Designing a helical minibinder against a Pseudomonas DUF3102 protein

The site on this DUF3102 domain-containing protein from Pseudomonas is largely hydrophobic, with an adjoining loop that offers backbone hydrogen bonds and a few charges. A binder must cover the nonpolar surface without crowding it or burying unpaired polar groups. All structures and outcomes here reflect a prediction model's view of the interface, and none is a laboratory measurement.

Target sequence: MAIKISGAPRQFDENELKARQAKHHHMYRETSACTQLIRGGHPLDLFQRVVTAAKSGLEIAAKYPVSLEPMAYSLYMMKSVEEQESDLAAIDAEVRIAYIEELKQEHADYQERLYAQLVESEERKQQEKAETAKQKVLTELRKQSMSCYSQLQIPES

Starting binder: MEEEFERLLREASRGSERYVELERRYRELFNNSPDGDDEAVAEELAAIRAEIDENEADLERVARELQELVDEAIAA

The binder's first helix lies against target Pro43, Leu44, Leu46, Phe47 and the stretch from Pro65 to Leu68. Its second meets target Phe47, Val51, Ala54, Lys55 and the loop around Ile60. Each variant changes the binder and is compared with the template, the best design so far, initially the starting sequence.

We begin with Ser13→Asp and Leu66→Asp. Ser13 touches target Val66 and Leu68 and hydrogen-bonds to the Val66 backbone, while binder Leu66 rests on target Ile60. The modelled interaction gets weaker. Asp13 keeps only Leu68, and Asp66 hardly reaches Ile60. Carboxylates beside nonpolar groups probably lose hydration for little return.

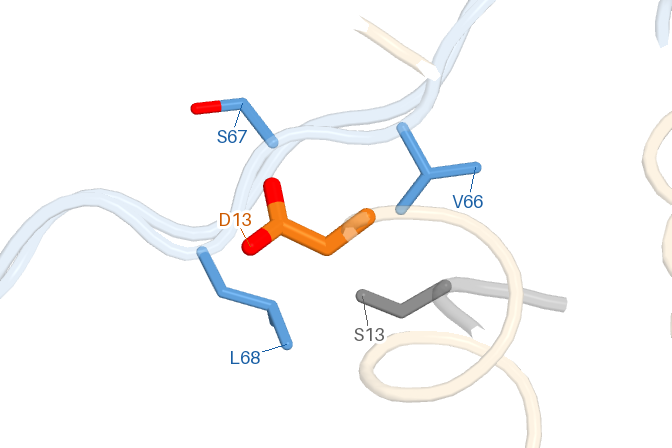
Ser13→Asp near target Val66 and Leu68, with the old side chain gray, the new one orange and target residues blue. The close-ups each come from a single predicted structure, whose polar contacts are dashed; the text goes by what most predictions agree on, which may be fewer bonds.

Phe5→Tyr alters a ring lying on target Leu46 and Phe47, and Glu60→Phe replaces a residue grazing target Ala62 and Lys63. The modelled interface deteriorates sharply, leaving no reliable binding arrangement. The added hydroxyl may suit the hydrophobic patch poorly, though either change could be responsible.

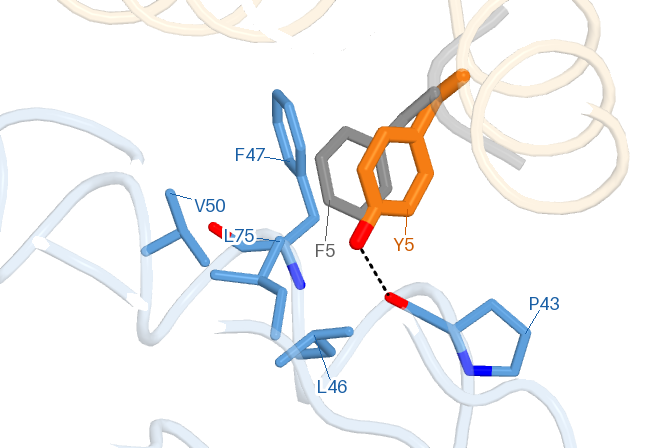
Phe5→Tyr among target Leu46, Phe47 and Val50.

Arg10→Trp and Ala63→Leu replace residues touching target Leu68 and Ala62, respectively. This pair is computed to be unfavorable. Both contacts persist and Leu63 reaches target Ile60, but binder Leu66 loses it, so the new leucine may simply displace an existing contact.

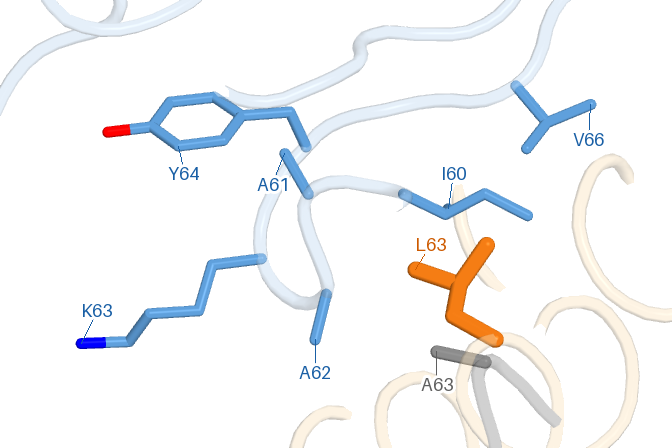
Ala63→Leu beside target Ile60 and Ala62.

Met1→Phe and Ala73→Pro change two residues that both lean on target Phe47. The result is computed to be strongly unfavorable, and the binder cannot be placed with confidence. Proline lacks the amide hydrogen a helix uses, making it a plausible but unproven cause.

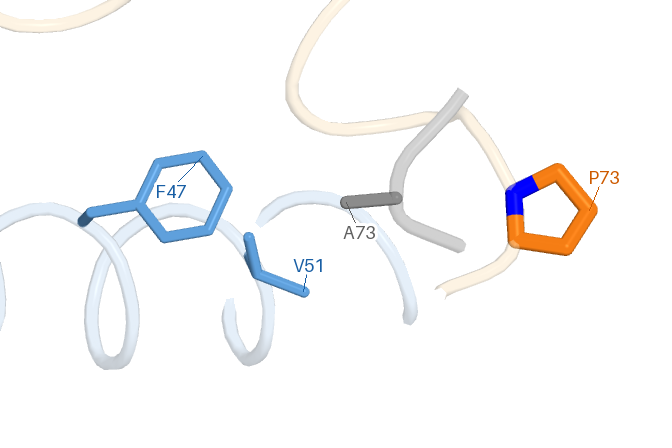
Ala73→Pro near target Phe47 and Val51.

Next come Glu6→Leu, at a contact with target Pro43, and Leu9→Met, against target Leu46, Val66 and Leu68. The modelled interaction is about unchanged, and the template stays. Both keep their partners and Met9 adds target Leu75, but binder Ser16 loses its hydrogen bond to the Val66 backbone. Gains and losses perhaps cancel.

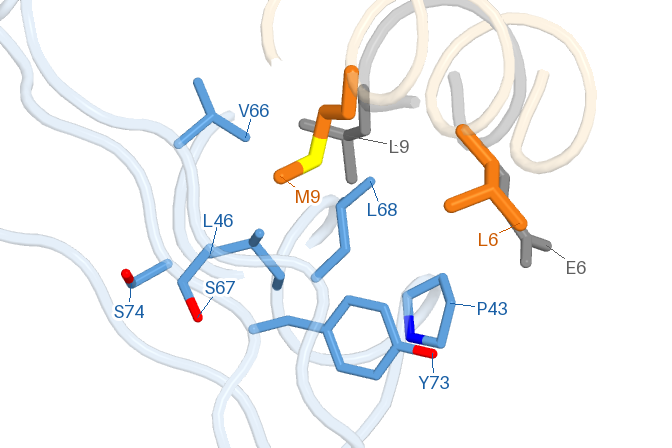
Leu9→Met and Glu6→Leu near target Pro43, Leu46, Val66 and Leu68.

Ser16→Val removes the hydroxyl from a residue that touches target Pro65 and bonds to the Val66 backbone, while Leu66→Met alters the contact with target Ile60. The modelled interaction gets much weaker. The new residues still touch Pro65 and Ile60, but the hydrogen bond is gone and binder Gln67 no longer packs against Ile60. Both losses may contribute.

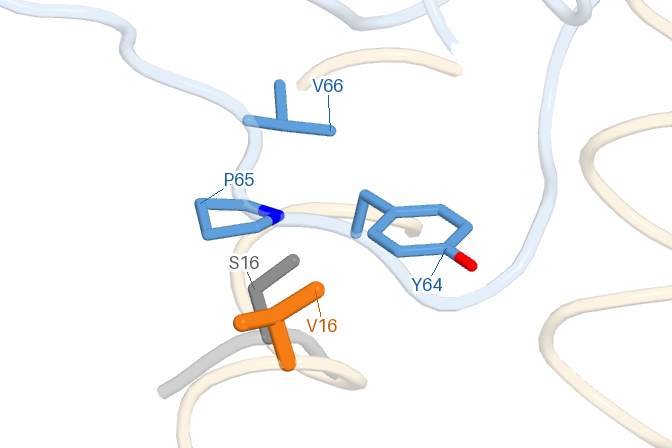
Ser16→Val beside target Pro65 and Val66.

Met1→Tyr, on target Phe47, is paired with Glu60→Met, at the fringe of target Ala62 and Lys63. Here the modelled interface deteriorates greatly. Tyr1 retains Phe47 and Met60 meets Ala62, while binder Ser13 and Leu66 lose packing against target Val66 and Ile60. These modest shifts do not readily explain so large an effect.

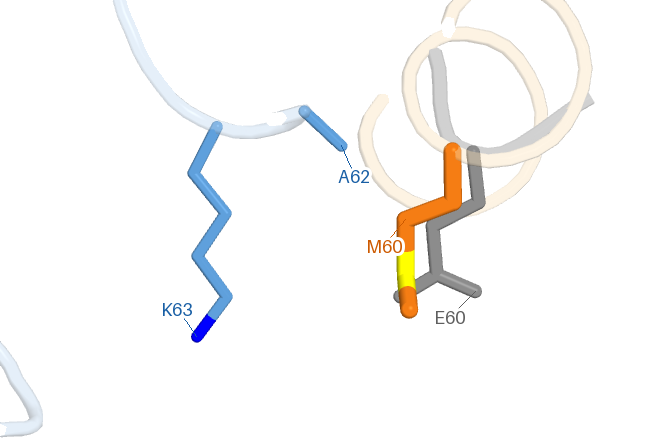
Glu60→Met near target Ala62 and Lys63.

Phe5→Met replaces the ring on target Leu46 and Phe47, and Ile74→Trp enlarges a residue against target Ala54 and Lys55. Together they are computed to be highly unfavorable, yielding no dependable complex. Methionine may fill the ring's space poorly, or tryptophan may be too bulky.

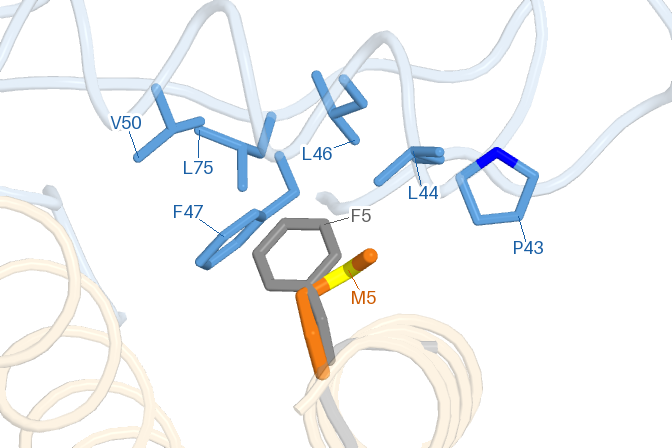
Phe5→Met among target Leu46, Phe47 and Val50.

Consider Glu2→Leu, where the glutamate touches target Leu44, with Ser16→Ala, where the serine meets target Pro65 and the Val66 backbone. The modelled interaction weakens. Leu2 adds target Pro43, but Ala16 keeps only Pro65, and binder Ser13 and Leu66 again lose packing. A looser hold on the loop may outweigh the new contact.

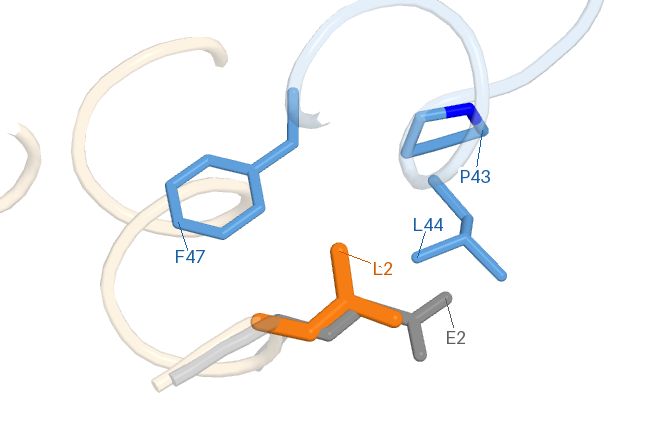
Glu2→Leu near target Pro43, Leu44 and Phe47.

Phe5→Lys and Ser13→Glu put charges at positions touching target Leu46 and Phe47, and target Val66 and Leu68, respectively. The modelled interface deteriorates severely, with no trustworthy placement of the binder. Burying charge among these nonpolar residues is a likely cost.

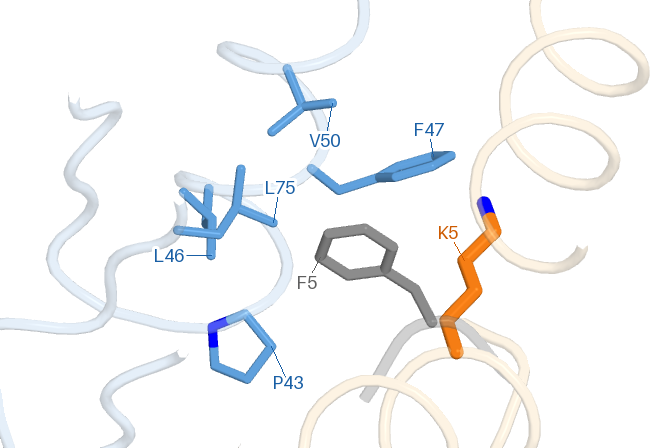
Phe5→Lys near target Leu46 and Phe47, with the variant laid onto the template's pose.

Ser16→Ala, at target Pro65 and Val66, now accompanies Ile74→Val, at target Ala54 and Lys55. The combination is computed to be very unfavorable, and its docking is uncertain. Because Ala16 did less harm alongside Leu2, shortening Ile74 may matter, although Leu2 could have been compensating.

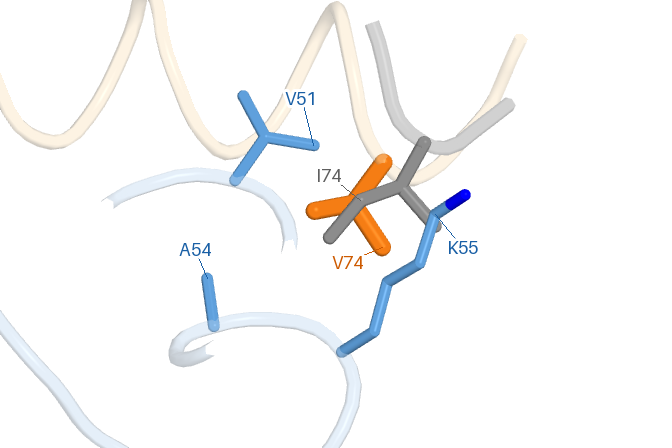
Ile74→Val near target Val51, Ala54 and Lys55.

Ala12→Asp changes a contact with target Val66, and Leu59→Phe a residue brushing target Ala62. The modelled interaction becomes weaker. Asp12 shifts to target Pro65, Phe59 meets target Tyr64, and binder Glu23 hydrogen-bonds to target Ser32. Packing on target Val66 and Ile60 diminishes, which the new contacts apparently cannot offset.

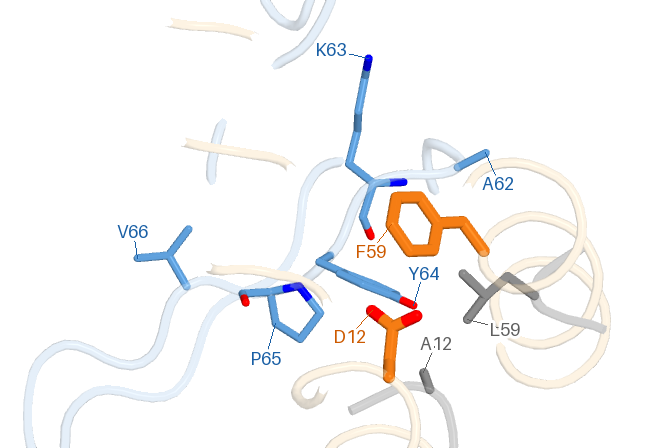
Ala12→Asp and Leu59→Phe along target Ala62 to Val66.

Ser13→Lys replaces the serine that touches target Val66 and Leu68 and bonds to the backbone there, while Asn55→Gln alters a residue without a steady partner. The modelled interface improves, and this variant becomes the template. Lys13 touches both residues without the hydrogen bond, and binder Glu56 and Leu59 gain target Lys63, although binder Leu9, Ala12 and Ser16 each lose a contact. Unlike the shorter acidic residues tried here, lysine may lay enough hydrocarbon on the surface while keeping its charge in water. A contribution from Gln55 cannot be excluded.

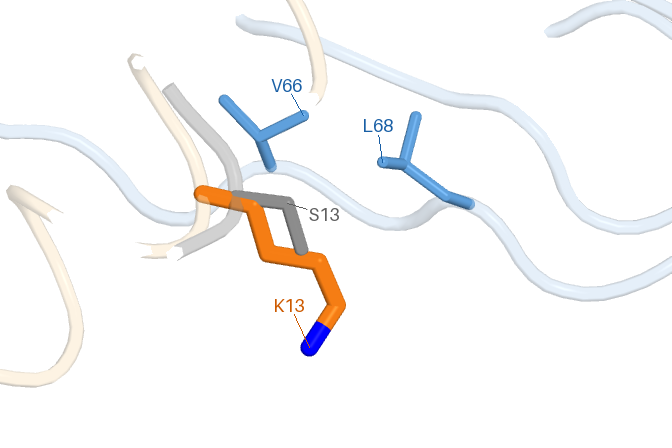
Ser13→Lys beside target Val66 and Leu68.

Glu2→Leu and Glu6→Met replace glutamates touching target Leu44 and Pro43, respectively. The modelled interaction gets stronger, and both changes join the template. Leu2 spans target Pro43, Leu44 and Phe47, and Met6 touches Pro43 and Tyr73. Binder Phe5 and Leu9 gain target Val50 and Leu75, while binder Leu69 leaves Phe47. Replacing charges with hydrocarbon probably covers this patch better, though Leu2's earlier result shows that context matters.

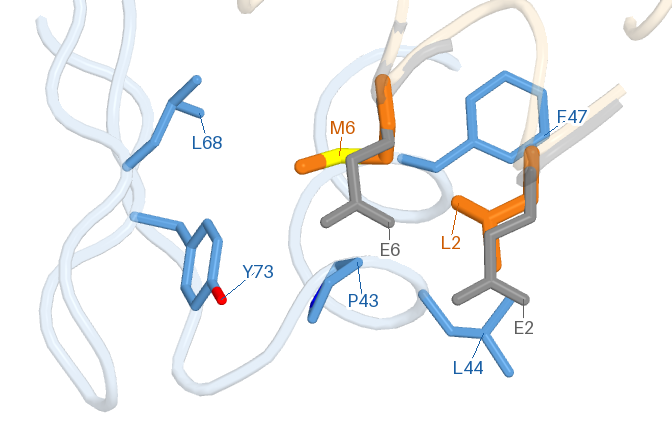
Glu2→Leu and Glu6→Met near target Pro43, Leu44, Phe47 and Tyr73.

Leu9→Lys changes a residue now against target Val66, Leu68 and Leu75, and Ala63→Ser one against target Ala62. The outcome is computed to be unfavorable. Lys9 moves to target Leu46 and Ser74, bonding to the latter's backbone, and Ser63 bonds to the backbone of target Ala61 and Ala62. Yet binder positions 9, 10 and 13 all leave Leu68, suggesting that the hydrogen bonds do not repay the lost packing.

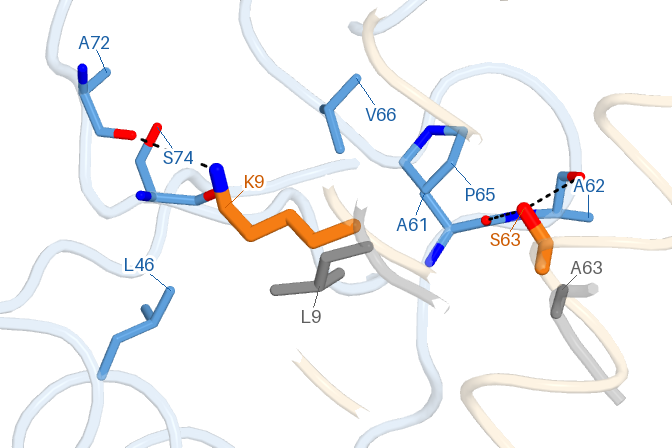
Leu9→Lys and Ala63→Ser near target Leu46, Ala61, Ala62, Val66 and Ser74.

Glu23→Lys and Asp38→Glu involve residues with no persistent target contact. The modelled interaction stays much the same, and neither is kept. The replacements also lack steady partners, which probably explains the indifference.

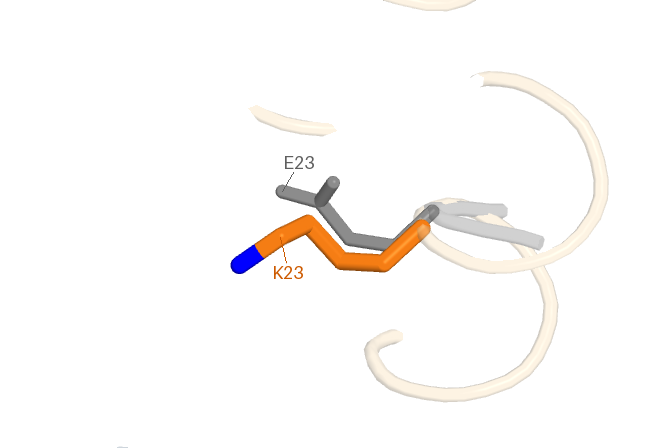
Glu23→Lys, with no target residue close enough to draw.

Leu9→Ile reshapes the contact with target Val66, Leu68 and Leu75, while Ser16→Trp replaces a serine that now only skims target Tyr64 to Val66. The modelled interface is essentially as good as before, so the template stands. Ile9 keeps only Leu68, while Trp16 lies against target Lys63, Tyr64 and Pro65, possibly making up the difference.

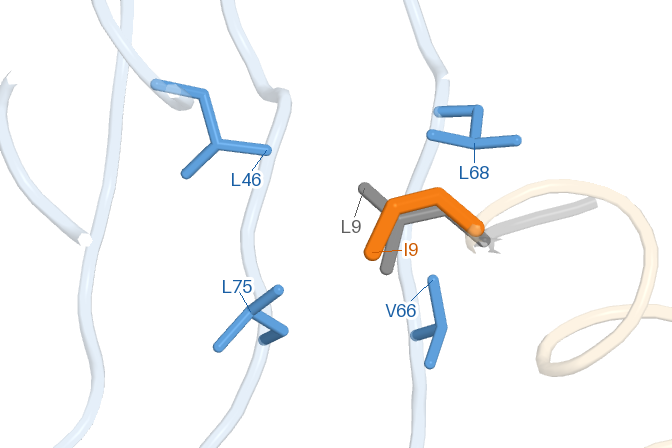
Leu9→Ile among target Leu46, Val66, Leu68 and Leu75.

The best design overall carries Glu2→Leu, Glu6→Met, Ser13→Lys and Asn55→Gln. Its interface is confidently predicted and is modelled as stronger than the starting one.

Final binder: MLEEFMRLLREAKRGSERYVELERRYRELFNNSPDGDDEAVAEELAAIRAEIDEQEADLERVARELQELVDEAIAA

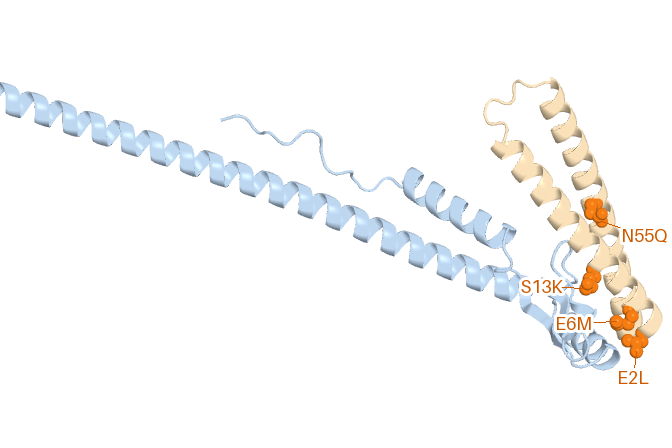
The final complex, with the target pale blue, the binder pale orange and side chains that differ from the start as orange spheres.

The predictions favor a continuous nonpolar face on the binder's first helix: Leu2, Phe5 and Met6 over the target patch from Pro43 to Val50, a hydrophobic residue at position 9 against target Val66, Leu68 and Leu75, and the long chain of Lys13 across Val66 and Leu68. On the second helix they favor keeping Leu66 and Gln67 at target Ile60, Val70 at Val51, Ile74 at Ala54 and Lys55, and small alanines at positions 63 and 73.

They disfavor variants that replace Phe5 or Ile74, introduce acids at binder positions 12, 13 or 66, put lysine at position 9 or proline in the helix, or trade nonpolar packing for hydrogen bonds. Removing Ser16's hydroxyl looks risky while it bonds to the target backbone, and less so once it has drifted away. Since every variant pairs two changes, these single-position preferences remain inferences.